The target was the PpiC domain of the chaperone SurA from Aromatoleum aromaticum.

Target sequence: LEQTRARHILIRTSEILNDSEAESRLLGLRERVVNGASFAELAKAHSADLSSAKGGDLGWLSPGDTVPEFERTMNALKPGEVSAPVRSPFGWHLIQVEA

Starting nanobody (VHH), numbered sequentially along the chain: AVQLQASGGGFVQPGGSLRLSCAASGFTFSNFAMGWFRQAPGKEREFVSAITHVEGIGYYADSVKGRFTISRDNSKNTVYLQMNSLRAEDTATYYCARAYRFADDYIFTESDYSVWGQGTQVTVSS

Predicted structure:
Amino acid sequence: LEQTRARHILIRTSEILNDSEAESRLLGLRERVVNGASFAELAKAHSADLSSAKGGDLGWLSPGDTVPEFERTMNALKPGEVSAPVRSPFGWHLIQVEA
Amino acid sequence: AVQLQASGGGFVQPGGSLRLSCAASGFTFSNFAMGWFRQAPGKEREFVSAITHVEGIGYYADSVKGRFTISRDNSKNTVYLQMNSLRAEDTATYYCARAYRFADDYIFTESDYSVWGQGTQVTVSS
Repeated sequence: LEQTRARHILIRTSEILNDSEAESRLLGLRERVVNGASFAELAKAHSADLSSAKGGDLGWLSPGDTVPEFERTMNALKPGEVSAPVRSPFGWHLIQVEA
Repeated sequence: AVQLQASGGGFVQPGGSLRLSCAASGFTFSNFAMGWFRQAPGKEREFVSAITHVEGIGYYADSVKGRFTISRDNSKNTVYLQMNSLRAEDTATYYCARAYRFADDYIFTESDYSVWGQGTQVTVSS
């Protein structure tokens, strides 16, 4: 039915990068975006997801395409907004809705 | 609606080959990793193989490595499983599944997959 176009930055947790550190990195990146930095350029530089090569662009997403935690956060954003860091089974995400 | 339709199962003698197909519809096929799982009677569903969406890289359970080959044709929205050197223990219902978006590194367990096909039966017996 309804689709959302979004970008994201993924920070994976590991034995050497815990939840607190991953969340902290995303909070820093979010602050930079709020202050005018390009989300796409930060995604290319920092995201662990394969979409990083496309500035984090996930294209148009349909209901059920992403895990519930990601989808709920994304659906609460207005176009242009950037989420707080959100945890998923894949690690920590920063999400920006394009449309 | 998102749908996955597995086919190509059947009866085969030990040492034989089968090629399974999984036709997908209702989503942008090229954006998702795809996997195959199998379930023998009385057993839990187990991972068989998966293929990534970006570079088409195949991964295999140890029990099938060297005998099975996963592939995809994005122009036909179809994933395939070529099964060679079949053994009696390969007898199972084979299910194809679609991973969650951006899950190329998380493709080894049932919970990594958002959509499941109905399955196709493979029976290996002499």

All structures and effects on binding described here were computed predictions, not measurements.

The first variant, R101K/D105E/S114E, altered the nanobody's CDR3 loop. Binder R101 had rested against target L61 and hydrogen-bonded to the backbones of L58 and D65. Binder D105 had formed a salt bridge with target R12, while S114 had only grazed target G64. The variant was predicted to bind worse than the starting design, which remained the running best. It could not be placed reliably on the target. Lysine and glutamate preserve the charges at 101 and 105 but change reach and hydrogen-bond geometry, and E114 may have brought an acid near target D65. Any of these could have contributed.

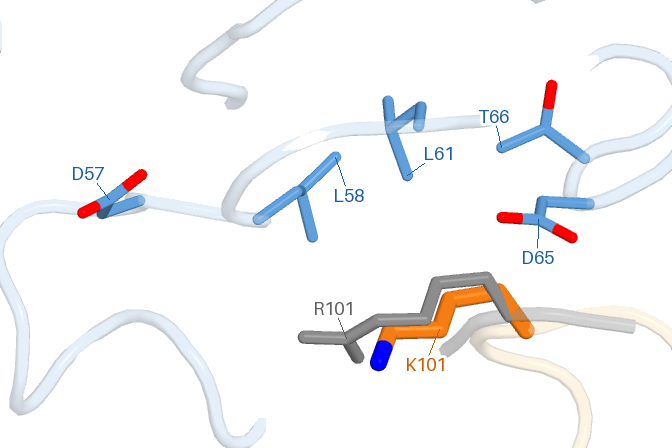
R101K is shown with the old side chain in gray, the new one in orange, and target D57, L58, L61, D65 and T66 in blue. Dashes in these pictures mark polar contacts in a single prediction; some don't hold up in repeat predictions, and the text doesn't count them.

Y100H replaced a CDR3 tyrosine that lay against the target's loop residues T66 and V67. Computed binding went down, and the substitution was dropped. No dependable pose emerged, but the smaller, more polar histidine ring probably covered the methyl groups of threonine and valine less well.

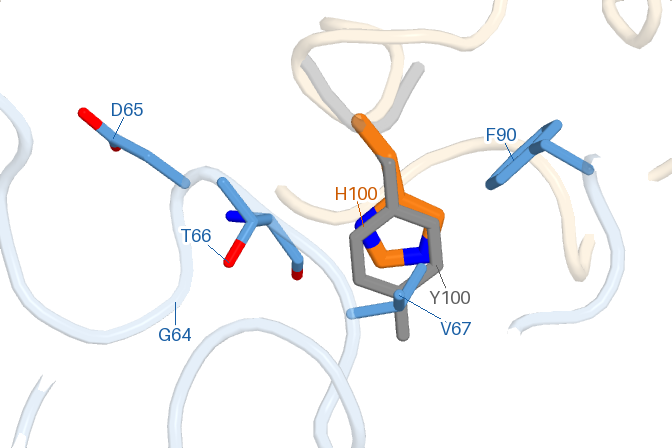
Y100H is shown beside target T66, V67 and F90.

Y100M put a flexible, nonpolar chain in place of the same ring on target T66 and V67. This was also predicted to be harmful, and the starting design stayed. The binding geometry was again uncertain. Together with the histidine result, this suggested that neither hydrophobicity nor a small aromatic ring could stand in for tyrosine's broad face.

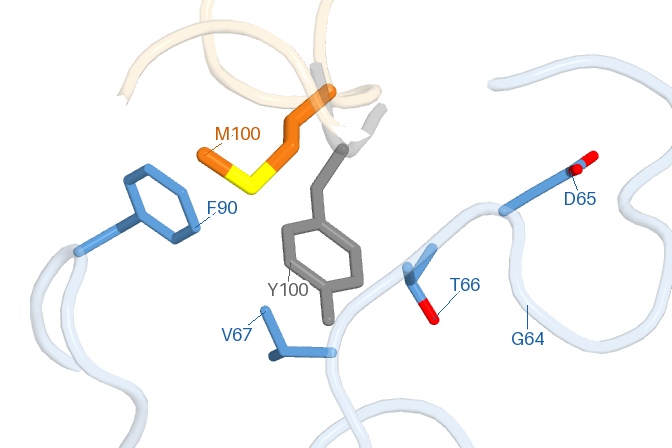
Y100M is shown with target G64 through V67 and F90.

F108N exchanged a CDR3 phenylalanine that had no persistent contact with the target. The substitution was predicted to be helpful, and the variant became the running best. N108 made no lasting contact either, and binder D104 ceased to rest on target L50, so the contacts did not explain the gain. An indirect effect on the shape of CDR3 was possible.

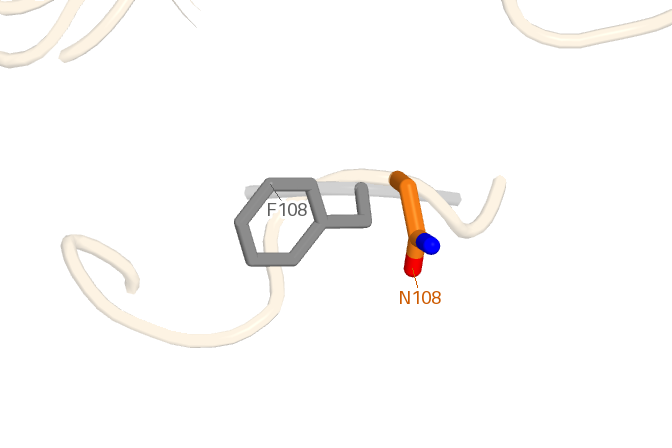
F108N is shown with no target residue near enough to draw.

R98E, made with N108 in place, reversed a charge at the base of CDR3. The arginine had formed a salt bridge with target D65 and a hydrogen bond to the backbone of target G64. The result was a predicted loss, and R98 was retained. E98 held no stable contact, most likely because a carboxylate repels aspartate and cannot donate a hydrogen bond to a backbone carbonyl.

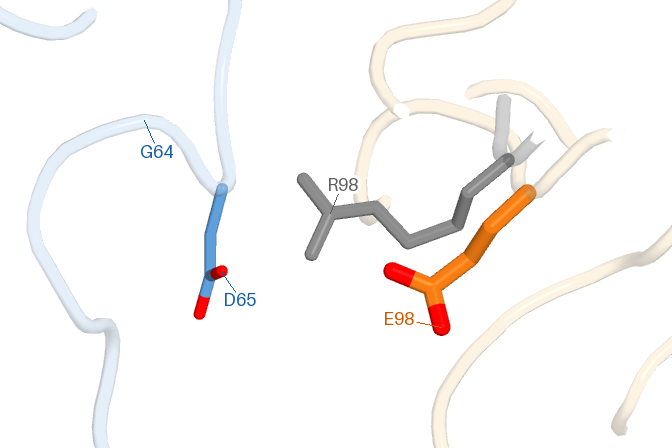
R98E is shown next to target G64 and D65.

H53Y/Y106D/D112I combined a substitution in CDR2 with two in CDR3. None of the old residues touched the target consistently in the running best, although Y106 had contacted target F90 in the starting design. The variant was expected to be a much stronger binder and became the running best. Y53 hydrogen-bonded to target D49 and leaned on L50. Binder Y100 extended its packing to target P68 and F90, while binder D105 lost its salt bridge with target R12. Tyrosine plausibly suited position 53 by offering a hydroxyl to the acid and a ring to the adjacent leucine. D106 and I112 made no steady contacts, but they may have reshaped CDR3, so the gain belonged to the substitutions as a set.

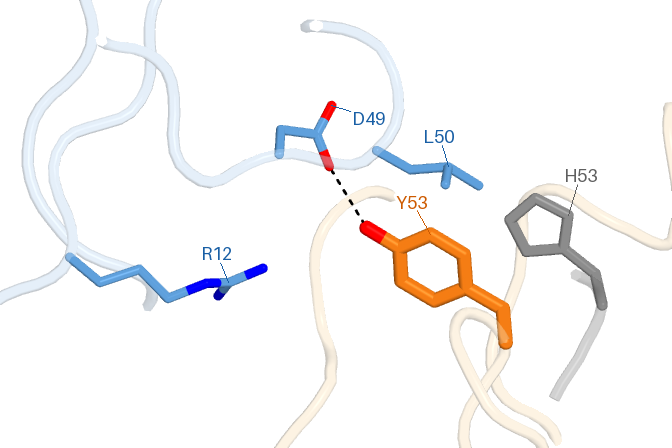
H53Y is shown with target R12, D49 and L50.

Y53H/F102G/I112D reverted two of those substitutions and removed a CDR3 side chain. Y53 had engaged target D49 and L50, and I112 had lacked a regular partner. F102 had occupied a pocket lined by target H8, L58 and H93 from the strands, F70 from a helix, and T66 and F90 from loops. Computed binding went down sharply, leaving the running best unchanged. G102 only brushed the pocket, H53 lost the tyrosine's contacts, and binder R98 lost its salt bridge. New contacts of binder D112 with target F90 and binder D105 with target L50 did not compensate. The emptied pocket was a likely cause, though its cost could not be separated from that of the reversions.

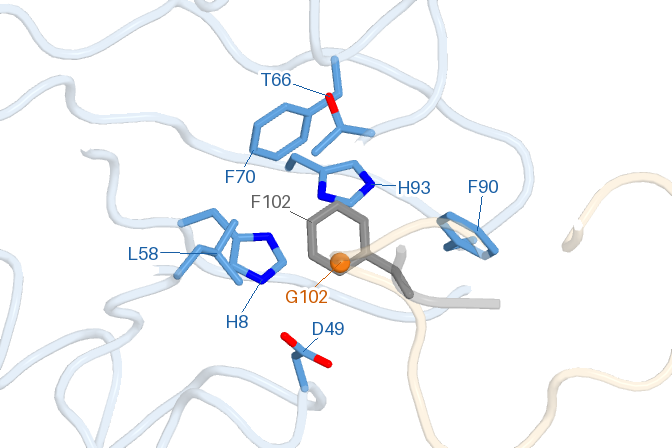
F102G is shown among target H8, L58, T66, F70, F90 and H93.

Y100S shortened the residue that now spanned target T66, V67, P68 and F90. The variant was predicted to bind far worse and was set aside. It had no well-defined position on the target. Serine retains a hydroxyl but has neither the reach nor the surface of tyrosine, which again pointed to a need for a large ring on this mostly nonpolar patch.

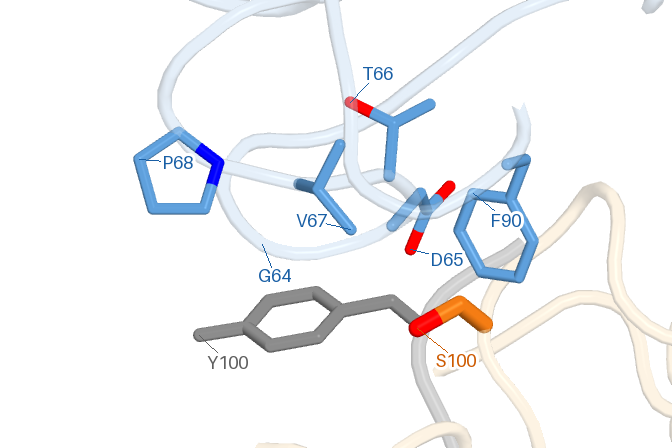
Y100S is shown near target T66, V67, P68 and F90.

A33S/F102L/I107G changed the pocket phenylalanine along with A33 in CDR1 and I107 in CDR3, neither of which had a lasting target contact. The predicted loss was large, and none of the substitutions was kept. L102 reached the same pocket residues, but binder Y53 lost its hydrogen bond to target D49, Y100 left target P68, and R101 left target T66. The binder gained contacts from T52, R101 and D105 to target L50, L58 and R12, respectively. Branched leucine may have touched the pocket's aromatic walls without fitting them as a flat ring did, or G107 may have loosened the loop.

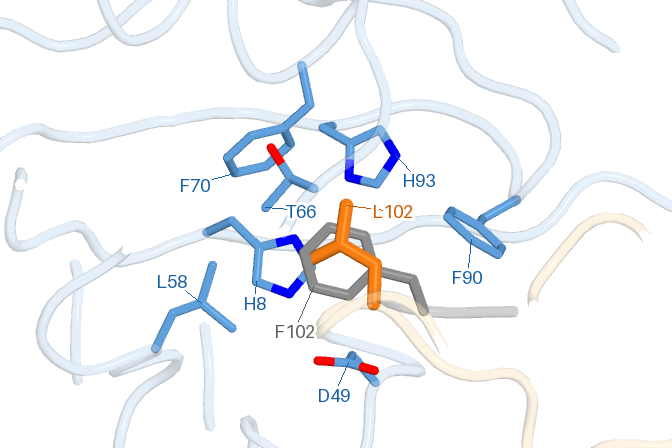
F102L is shown with target H8, L58, T66, F70, F90 and H93.

Y100E/F102H/A103M altered the centre of CDR3, where Y100 had covered the patch around target V67, F102 had filled the pocket, and A103 had rested on target F90. The combination was predicted to be very harmful and was not carried forward. No trustworthy arrangement of the complex was found. A charge and a polar ring would be costly to bury against nonpolar surfaces, and methionine may have crowded F90, but the individual effects were unresolved.

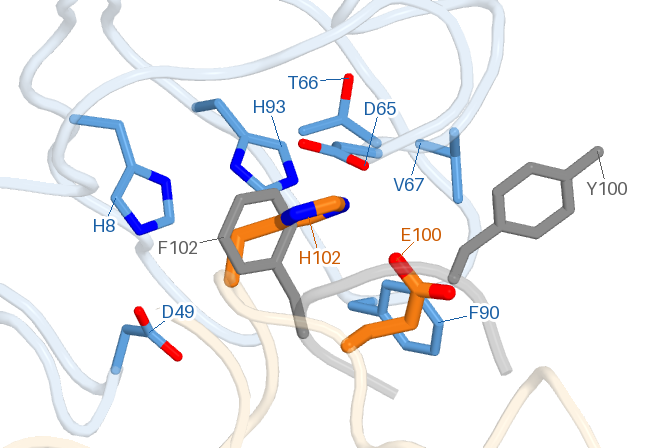
F102H and Y100E are shown with target H8, T66, V67, F90 and H93.

T52P/F102Y/T109S added a hydroxyl to the ring in the pocket and changed T52 in CDR2 and T109 in CDR3, both without stable target contacts. The variant was expected to be a much weaker binder, so the running best stood. Y102 kept the pocket contacts and hydrogen-bonded to the backbone of target V67. However, binder Y100 came away from target P68 and F90, and binder R98 lost its bond to target G64. Binder D104 now touched target L50 and lay near the like charge of D49. Accommodating the hydroxyl may have shifted CDR3, although proline could also have distorted CDR2.

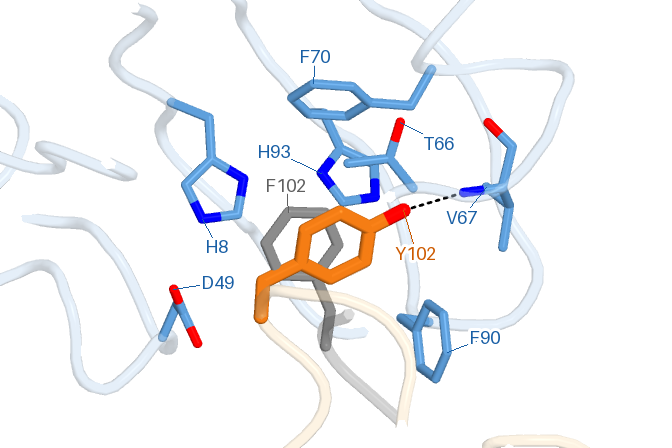
F102Y is shown amid target H8, T66, V67, F70, F90 and H93.

Y53R/F102S/D104E replaced the tyrosine on target D49 and L50, the pocket phenylalanine, and a CDR3 aspartate that only skimmed target R12. Computed binding fell steeply, and the variant was discarded. Its pose was too uncertain for contacts to be read. Arginine might in principle have paired with D49, but a small polar serine probably left the pocket unfilled.

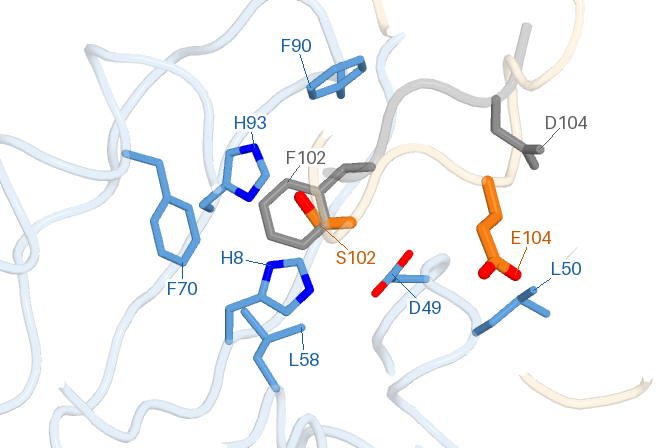
F102S and D104E are shown with target H8, D49, L50, L58, F70, F90 and H93.

F32N/F102S/S114Q paired the same pocket substitution with different partners. F32 in CDR1 had lain against target D65, and S114 had made glancing contact with target G64. This variant too was predicted to bind much worse and was not kept. It adopted no reliable pose. The recurrence of F102S made the missing ring a reasonable suspect, though the loss of F32 packing could have added to the cost.

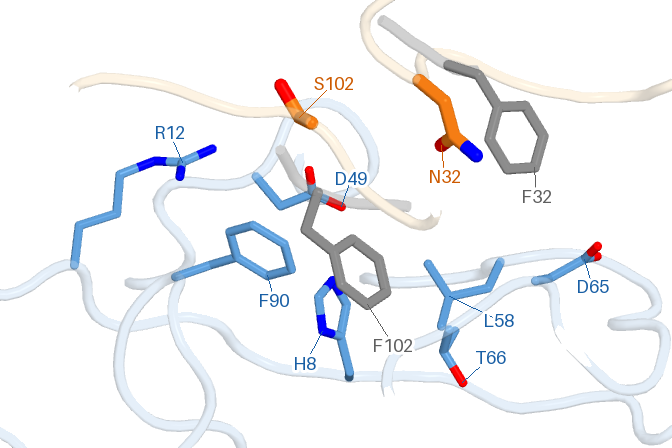
F102S and F32N are shown with the variant laid onto the earlier design's pose, near target H8, L58, D65, T66 and F90.

D104W placed a bulky aromatic side chain where aspartate had scarcely reached target R12. It brought a large predicted loss, and D104 stayed. The tryptophan packed against R12, while binder Y100 lost contact with target P68. These modest changes did not fully explain the size of the loss. Bulk at the edge may have displaced the central part of the loop, or the negative charge may have been useful near R12.

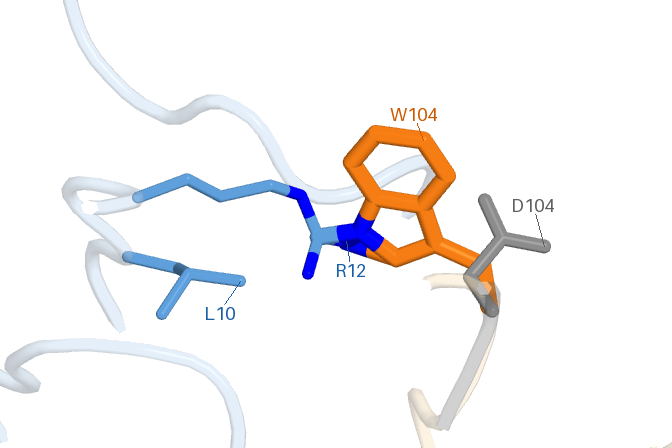
D104W is shown beside target L10 and R12.

Y53N/Y100E/R101Y removed the tyrosines that met target D49 and L50 and the patch around target V67. It also replaced R101, which in the running best lay along target L61, D65 and T66 and shared a backbone hydrogen bond with D65. The set was predicted to be strongly harmful, and the running best was unchanged. The complex could not be modelled with confidence. Lost aromatic packing, an acid near target D65, and a rigid ring in place of flexible arginine were all plausible causes.

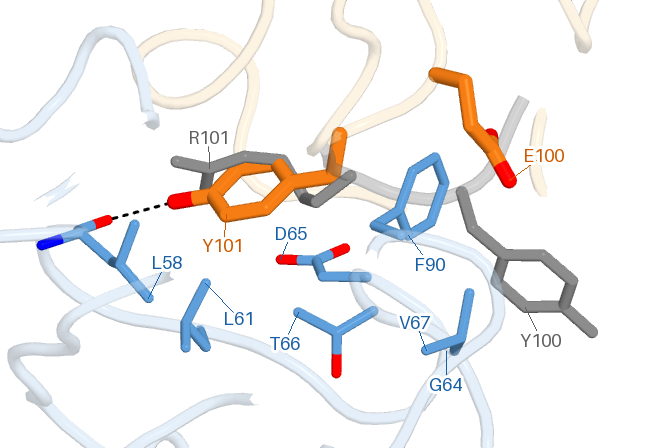
R101Y and Y100E are shown with target L58, L61, D65, T66, V67 and F90.

Y100F/F102Y/D104Y took the hydroxyl from the ring on target T66, V67, P68 and F90, added one to the pocket ring, and enlarged the residue near target R12. Computed binding went down greatly, and the variant was rejected. F100 touched only T66 and V67, Y102 remained in the pocket, and binder R101 lost contact with target T66. Y104 packed against target R12 and L50 and hydrogen-bonded to R12 and the backbone of A48, while binder D105 regained its salt bridge. As with D104W, new contacts at the edge coincided with reduced packing at 100, suggesting that the central fit mattered more, although no single substitution could be blamed.

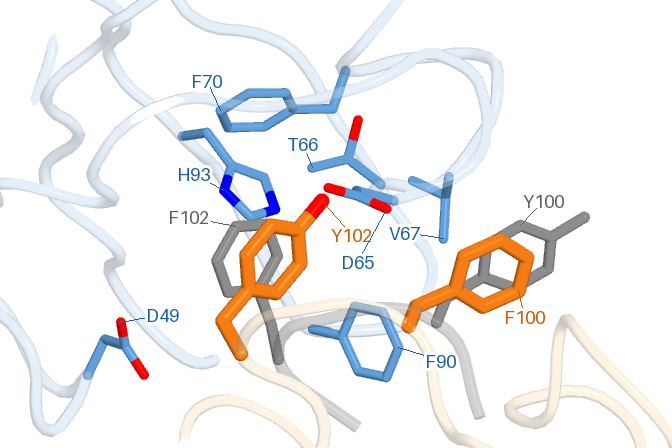
F102Y and Y100F are shown near target T66, V67, F70, F90 and H93.

The best design overall carried H53Y/Y106D/F108N/D112I. It was predicted to bind far better than the starting nanobody, with moderate confidence in its modelled interface.

Final sequence: AVQLQASGGGFVQPGGSLRLSCAASGFTFSNFAMGWFRQAPGKEREFVSAITYVEGIGYYADSVKGRFTISRDNSKNTVYLQMNSLRAEDTATYYCARAYRFADDDINTESIYSVWGQGTQVTVSS

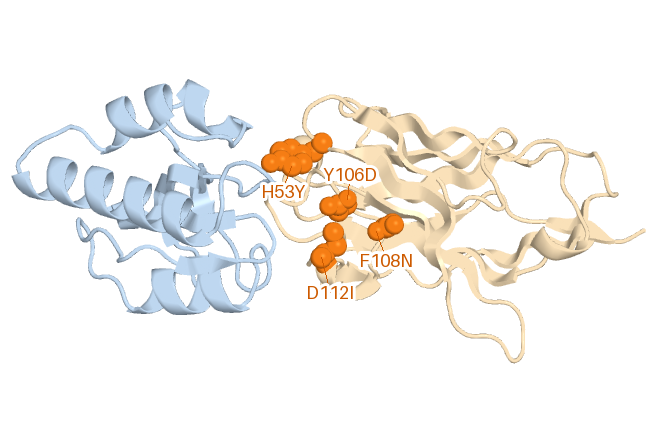
The final complex is shown with the target in pale blue, the binder in pale orange, and the side chains that differ from the start as orange spheres.

The predictions favored a binder whose CDR3 filled the target's pocket and followed the neighbouring stretch from G64 to P68. They preferred phenylalanine at binder position 102, among target H8, L58, T66, F70, F90 and H93. Every variant that replaced it was predicted to bind much worse, even with leucine or tyrosine, though all carried other substitutions. Single substitutions gave firmer support to tyrosine at 100, spread over the patch around target V67, and to arginine rather than an acid at 98, facing target D65. Binder R101 supplied a long side chain and a backbone hydrogen bond along the same stretch, with F32 on target D65 and the small A103 on target F90.

Outside that core, the predictions favored asparagine over phenylalanine at 108, and tyrosine at 53, against target D49 and L50, in company with D106 and I112. They disfavored smaller, flexible or acidic residues at 100, small or polar residues in the pocket, and bulky aromatics at 104. The salt bridge to target R12 was absent from the best design, and added peripheral contacts did not raise computed binding when the central packing was disturbed.